Substitutions in a nanobody against a DUF2249 domain protein

The target is a DUF2249 domain-containing protein from Eubacteriales.

Target sequence: MSYENWKGKAQWFQTMDVRHIQGSFFEGLKKRAEALEVGEGLHIIQTFEPHPLYAVMEGLGYEHHTEQRGEAEFHVWFCRVEKKEGDSSAPFKPLALLNYPMIKVSASVR

Starting nanobody, numbered sequentially along the chain: DVQLQESGGGLVQAGGSLRLSCAASGSISRIYAMGWWRQAPGKEREFVARIERDGKTYLADSVKGRFTISIDSAENTLALQMNRLKPEDTAVYYCFAYDLNQYWGQGTQVTVSS

The two are predicted to dock like this:
């Protein structure tokens, strides 16, 4: 299953521009994603590529397609390609302990 | 929840330097990205710089070559080194963090006089 299979539907997905939202919006997004049927989807506009969201949405049966349209403008379309039985609320799994190497030095990643 | 506190703003002459810091507290182990945005009076908030979990950094074209974003690993704080400052850099600078939710600091004023 790939973006080419649902590309024609993506233009009709509801758009959520989250670039400037302050605070907790993820629970509302997750509830909407849980309510959509196979073939439906969401269009998210974000300032960076939201890798953690990809894992959550995959757990709800979504594929995604991402296009960068500016230095801080990423468009992500999520299409539901299956409804997963049982718990449709995939838990957010903590990423590994964050380490950010210094820009000027090849710092070891911890 | 994550709380962000900026510091290091102030008044500086054009051509000068400032270093902004952002301390993050709370549930910070899941932060995927941190960065800086700025807002000049009467303008929309604009992207300045971002660092992601894998260490990749991104800077707005208007600040490339002058600003550096980094994490101070000894103090575990986000920093923005701002060199060769111009009056056009005058703005309130906001720290930003993302862990599926989005968090903003209260902002720190940077004023660059000619």
């Amino acid at each position: 299953m790939s973006y080419e299979n649902w590309k024609g539907k993506a233009q009709w997905f509801q758009t959520m521009d989250v670039r400037h939202i302050q605070g907790s919006f993820f629970e509302g997004l997750k509830k909407r994603a849980e309510a959509l049927e196979v073939g439906e989807g969401l269009h998210i506009i974000q300032t960076f590529e939201p890798h953690p969201l990809y894992a959550v949405m995959e757990g709800l049966g979504y594929e995604h397609h991402t296009e960068q349209r500016g230095e801080a403008e990423f468009h992500v379309w999520f299409c539901r390609v299956e409804k997963k039985e049982g718990d449709s609320s995939a838990p957010f799994k903590p990423l590994a302990l964050l380490n950010y190497p210094m820009i000027k030095v090849s710092a070891s990643v911890r | 929840d994550v709380q962000l506190q900026e510091s290091g703003g102030g008044l500086v002459q054009a051509g000068g330097s400032l270093r902004l810091s952002c301390a993050a507290s709370g549930s910070i182990s899941r932060i995927y990205a941190m960065g800086w945005w700025r807002q000049a009076p009467g303008k929309e908030r604009e992207f300045v710089a971002r660092i992601e979990r894998d260490g990749k950094t991104y800077l707005a074209d208007s600040v490339k070559g002058r600003f550096t974003i980094s994490i101070d690993s000894a103090e575990n704080t986000l920093a923005l080194q701002m060199n060769r400052l111009k009056p056009e850099d005058t703005a309130v600078y906001y720290c930003f963090a993302y862990d599926l939710n989005q968090y903003w600091g209260q902002g720190t004023q940077v004023t660059v006089s000619s």

All structures here, and all verdicts on whether binding rises, falls or holds, are computed rather than measured.

1. Grafting R30G+Y32S onto the starting design greatly loosens its predicted grip on the target. In CDR1, R30 lies against target F92 and P94, while Y32 covers target F48, H51 and P52 and hydrogen-bonds to the histidine. The variant has no reliable pose. Glycine and serine probably leave too little to cover these rings, though the pair cannot be separated here.

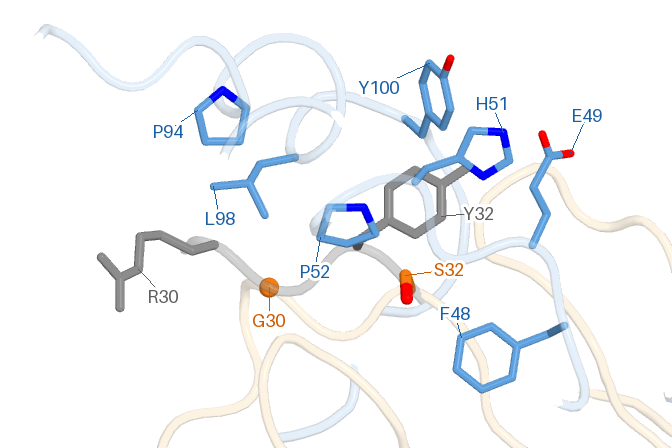
Y32S and R30G near target F48, H51, P52 and P94, with old side chains gray, new ones orange and target residues blue. Throughout, dashed lines are the polar contacts of just the one model drawn; the text goes by what most predictions agree on, which may be fewer bonds.

2. With T57L+F96Y installed, the nanobody is predicted to be an inferior binder. T57 in CDR2 makes no lasting contact, whereas F96 in CDR3 rests against target F48. The added hydroxyl may fit poorly in that nonpolar contact, but no dependable pose emerges to show it.

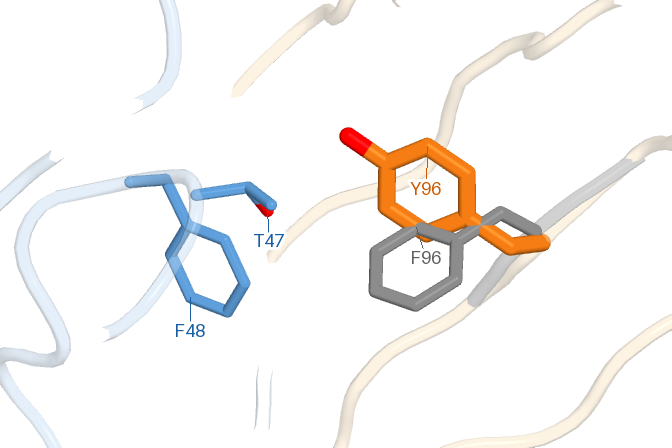
F96Y beside target T47 and F48.

3. The G55P+N101Y variant is expected to bind far less tightly than the running best, still the starting design. G55 in CDR2 only grazes target P101. N101 in CDR3 sits on target S24 and hydrogen-bonds to the backbone of target F25 and F26. A tyrosine is unlikely to reproduce those short-range bonds, and proline may strain CDR2. The model cannot place this variant with confidence.

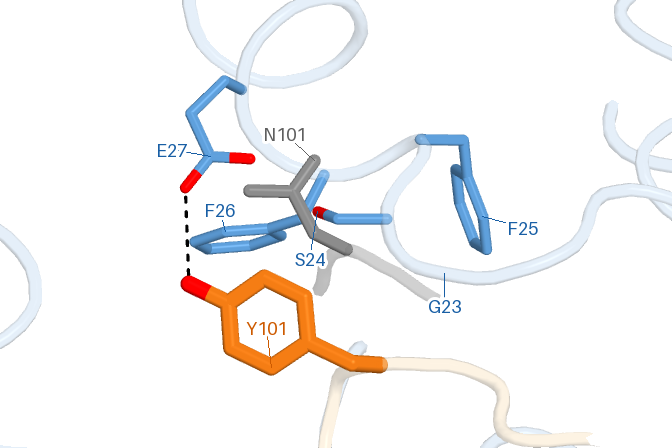
N101Y beside target S24, F25 and F26.

4. For I28T+F96I+N101D, the computed change in binding is a decrease. I28 in CDR1 has no regular partner on the target. Isoleucine at 96 gives up the ring that meets target F48, and aspartate at 101 keeps the shape of asparagine but adds a charge and cannot donate a hydrogen bond. Either could matter, and the pose is too uncertain to decide.

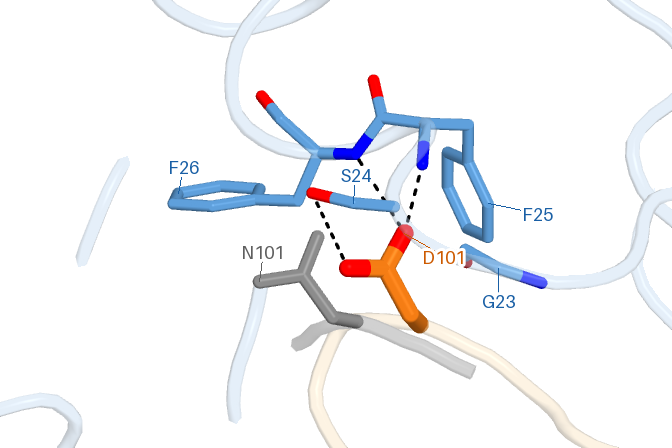
N101D beside target G23, S24, F25 and F26.

5. Introducing Y32K+R53K sharply weakens the modelled hold on the target, leaving no settled pose. R53 in CDR2 lies against target Y100, and lysine at least preserves its charge. The more drastic change is at 32, where a flexible cation replaces the ring over target F48, H51 and P52, so I suspect that one.

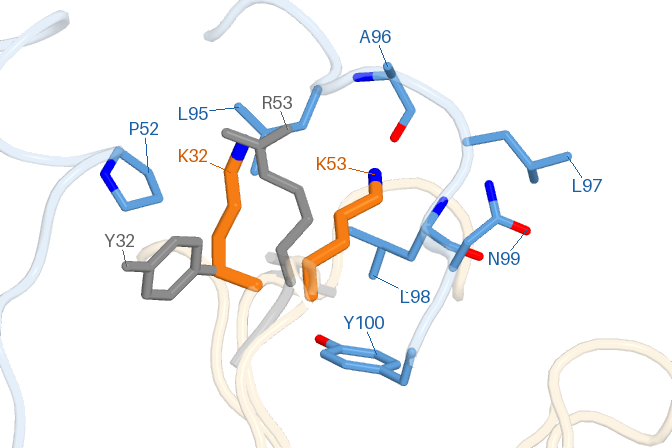
R53K and Y32K near target P52, L98 and Y100.

6. Carrying Y32G+D99G, the nanobody is predicted to be a much poorer binder. D99 in CDR3 has no persistent contact to lose, but glycine at 32 again strips the ring from the target F48 patch. Both glycines could also make their loops more mobile. No trustworthy pose results.

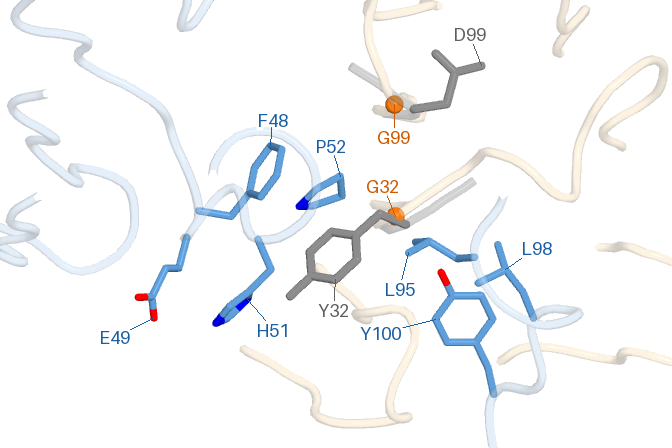
Y32G and D99G near target F48, E49, H51 and P52.

7. The R30G+E52Y+R53K variant is expected to bind more tightly, and becomes the running best. The pose shifts, and neither G30 nor K53 keeps the arginines' contacts with target F92, P94 and Y100, so those are dispensable here. In CDR2, Y52 only brushes target F48 and E49, as the glutamate did. Removing an acid next to target E49 might help, but the contacts do not really explain the gain. The result does point to position 32 as the likelier culprit in variants 1 and 5.

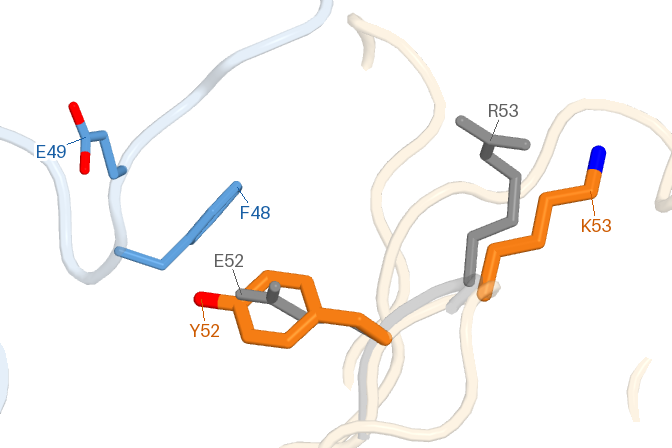
R53K and E52Y, with target F48 and E49.

8. For Y32F+Q102T, the prediction is a steep drop in binding. Y32 no longer hydrogen-bonds to target H51 in the running best, so losing its hydroxyl looks mild. Q102 in CDR3 bonds to target Q46 and the backbone of target V18, I21 and G23, and rests on target F25. Threonine is probably too short to span that network, but without a credible pose the cause stays open.

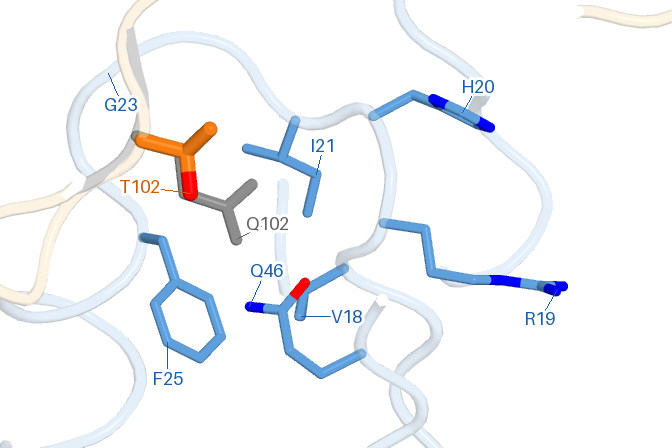
Q102T near target V18, I21, G23, F25 and Q46.

9. Grafting Y32F+Y98G onto the running best greatly improves its predicted grip, and both substitutions are kept. F32 still covers target F48, H51 and P52. In CDR3, Y98 lay against target F48 and P52, whereas G98 hardly reaches F48. The nanobody resettles: its A33 now meets target F48, its R50 bonds to the backbone of target E71, and its Y52 to that of target E49. My reading is that removing the bulky ring at 98 lets CDR1 and CDR2 seat better, although Y32F may contribute.

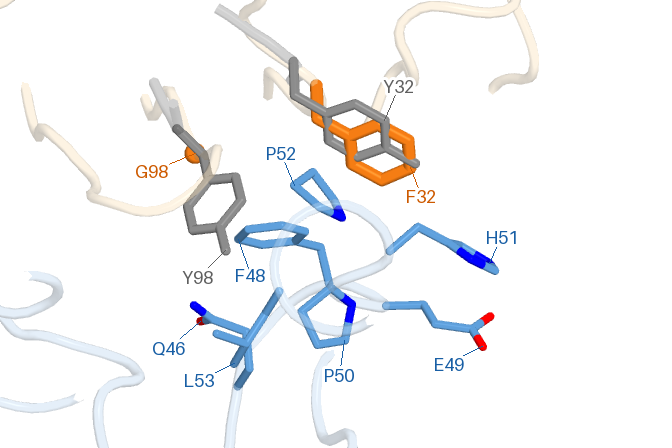
Y32F and Y98G near target F48, P50, H51 and P52.

10. With R50I+Q102K in place, the nanobody is modelled as a far inferior binder, with no convincing pose. R50 in CDR2 lies on target F48 and bonds to the backbone of target T47 and E71, which isoleucine's side chain cannot do. Lysine at 102 also puts a charge where a neutral amide served target Q46 and the nearby backbone. Both are plausible costs.

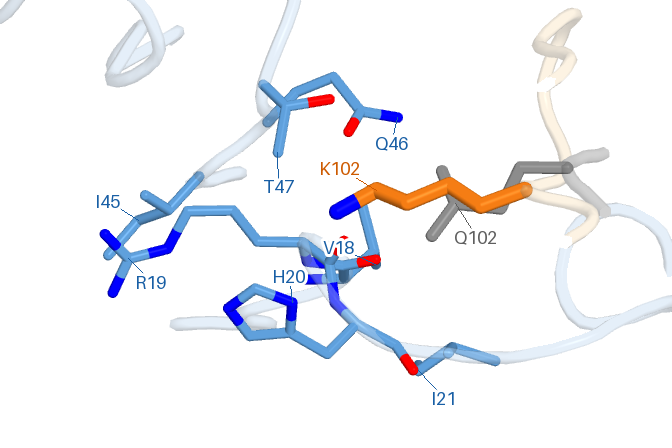
Q102K near target V18, I21, Q46 and T47.

11. The F32Y+Y52F+Y103G variant is expected to bind much less tightly than the running best. Y52 now rests on target F48 and bonds to the backbone of target E49, a bond that phenylalanine presumably forfeits. The hydroxyl restored at 32 may not suit the shifted interface, and Y103 in CDR3, which only skims target Q22, may support its own loop. The pose is unresolved, so these remain guesses.

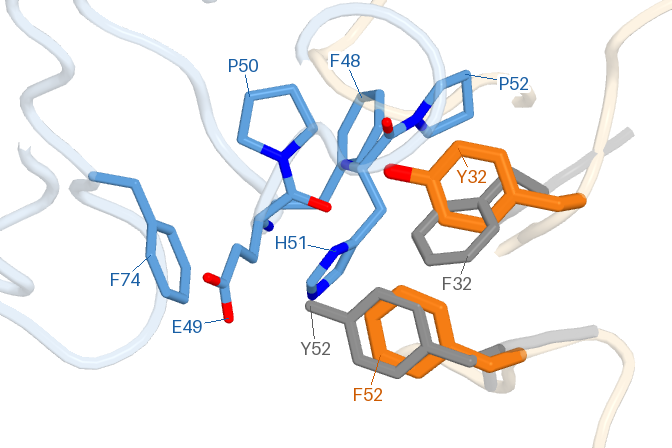
F32Y and Y52F near target F48, E49, H51 and P52.

12. The computed effect of R50V+Y52L+Q102Y on binding is a large decrease. Valine and leucine remove the CDR2 side-chain groups able to bond to the backbone of target T47, E49 and E71, while tyrosine puts a large ring into the polar site by target Q46. No clear pose is found, and any of these could be responsible.

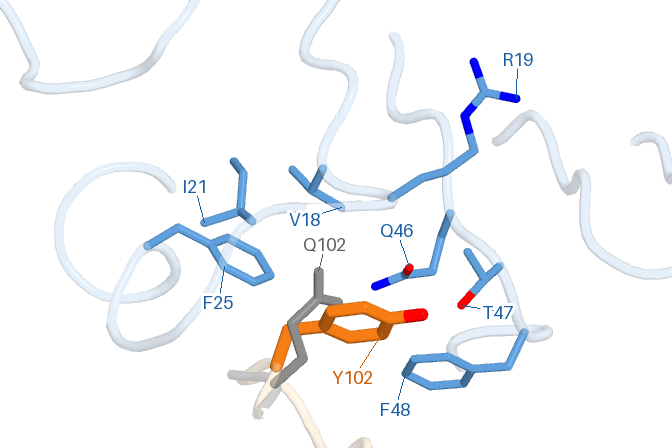
Q102Y near target V18, I21, F25 and Q46.

13. Adding R50V+G98Y to the running best severely loosens its predicted hold. Valine again gives up the arginine's backbone bonds, and tyrosine returns bulk beside target F48, where the glycine made almost no contact. The lack of a stable pose fits a need for both reach at 50 and room at 98, without proving either.

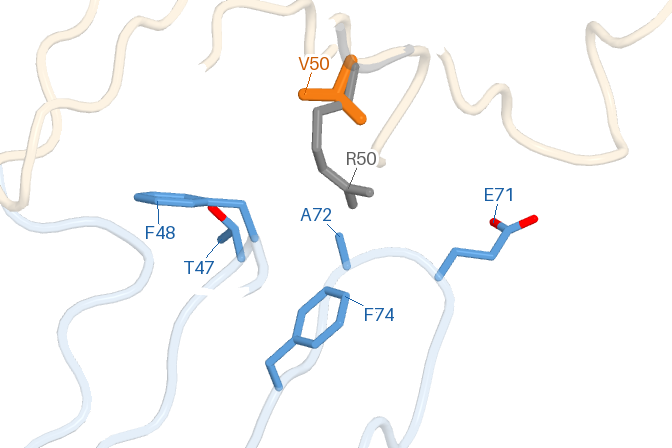
R50V near target T47, F48, E71 and F74.

14. With F96S+D99W installed, the nanobody is expected to bind far worse, and its placement is uncertain. Serine takes away the ring against target F48. D99 by now touches target P52, and tryptophan may be too large there. Every variant that replaces F96 has lost ground, though always with other substitutions present.

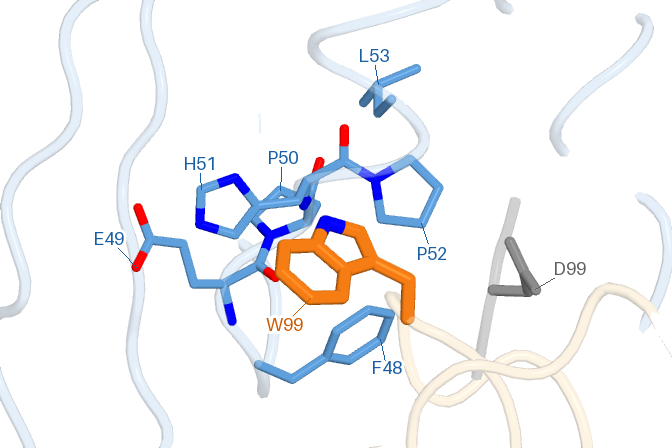
D99W near target F48, P50, H51 and P52.

15. The A33V+Q102T variant is predicted to bind more tightly and takes over as the running best. V33 in CDR1 meets target F48 as alanine did, with more nonpolar surface to offer. T102 keeps the bond to target Q46 but gives up the backbone network and target F25. As the pose shifts, F32 gains target P50, R50 loses target T47 and F48, and D99 leaves target P52. A snugger fit around target F48 may outweigh these losses. Q102T also appeared in variant 8, so its effect probably depends on its surroundings, and the glutamine's network is not essential here.

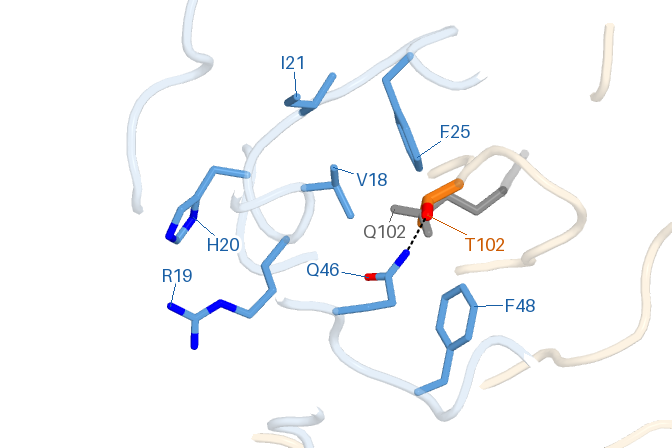
Q102T near target I21, F25, Q46 and F48.

16. For F32H+R50I+L100V, modelled binding falls steeply. The smaller, more polar H32 keeps target F48 and P52 but loses P50 and H51. I50 trades the arginine's bond to target E71 and contact with F74 for packing on target T47 and F48. In CDR3, V100 still touches target F26, P52 and L53 but falls short of V56. The pose moves, bringing binder F47 and F96 onto target T47 and breaking the backbone bond from binder D61 to target E71. The new packing apparently cannot repay what is lost.

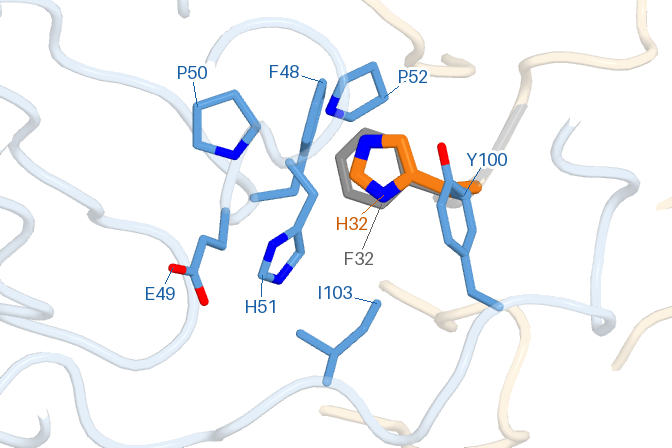
F32H near target F48, P50, H51 and P52.

The best design overall is variant 15, which carries R30G+Y32F+A33V+E52Y+R53K+Y98G+Q102T. It has a confidently modelled interface and is predicted to bind far better than the start.

Final sequence: DVQLQESGGGLVQAGGSLRLSCAASGSISGIFVMGWWRQAPGKEREFVARIYKDGKTYLADSVKGRFTISIDSAENTLALQMNRLKPEDTAVYYCFAGDLNTYWGQGTQVTVSS

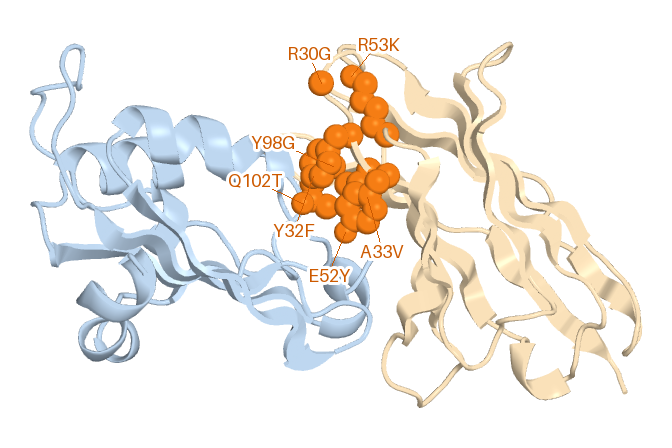
The whole final complex, with the target pale blue, the binder pale orange and side chains that differ from the start as orange spheres.

The predictions favor a binder that surrounds target F48 and the adjoining P50, H51 and P52 with rings and compact nonpolar groups: phenylalanine at 32 and 96, valine at 33 and tyrosine at 52, with glycine leaving room at 98. Leucine at 100 extends this surface to target F26, L53 and V56.

Around that core they favor hydrogen bonds, many to the target's backbone: binder R50 and D61 to target E71, Y52 to target E49, and N101 to target S24, F25 and F26. A neutral polar residue at 102 serves target Q46. The framework also contributes, with W37 and F47 against target T47, E71 and A72, and Y94 and W104 against target R110.

The predictions disfavor small, charged or histidine side chains at 32, aliphatic replacements for R50, lysine or tyrosine at 102, and the replacements tried for F96 and N101. Since every variant combines substitutions, these preferences are inferred from patterns, and none is established for a single residue.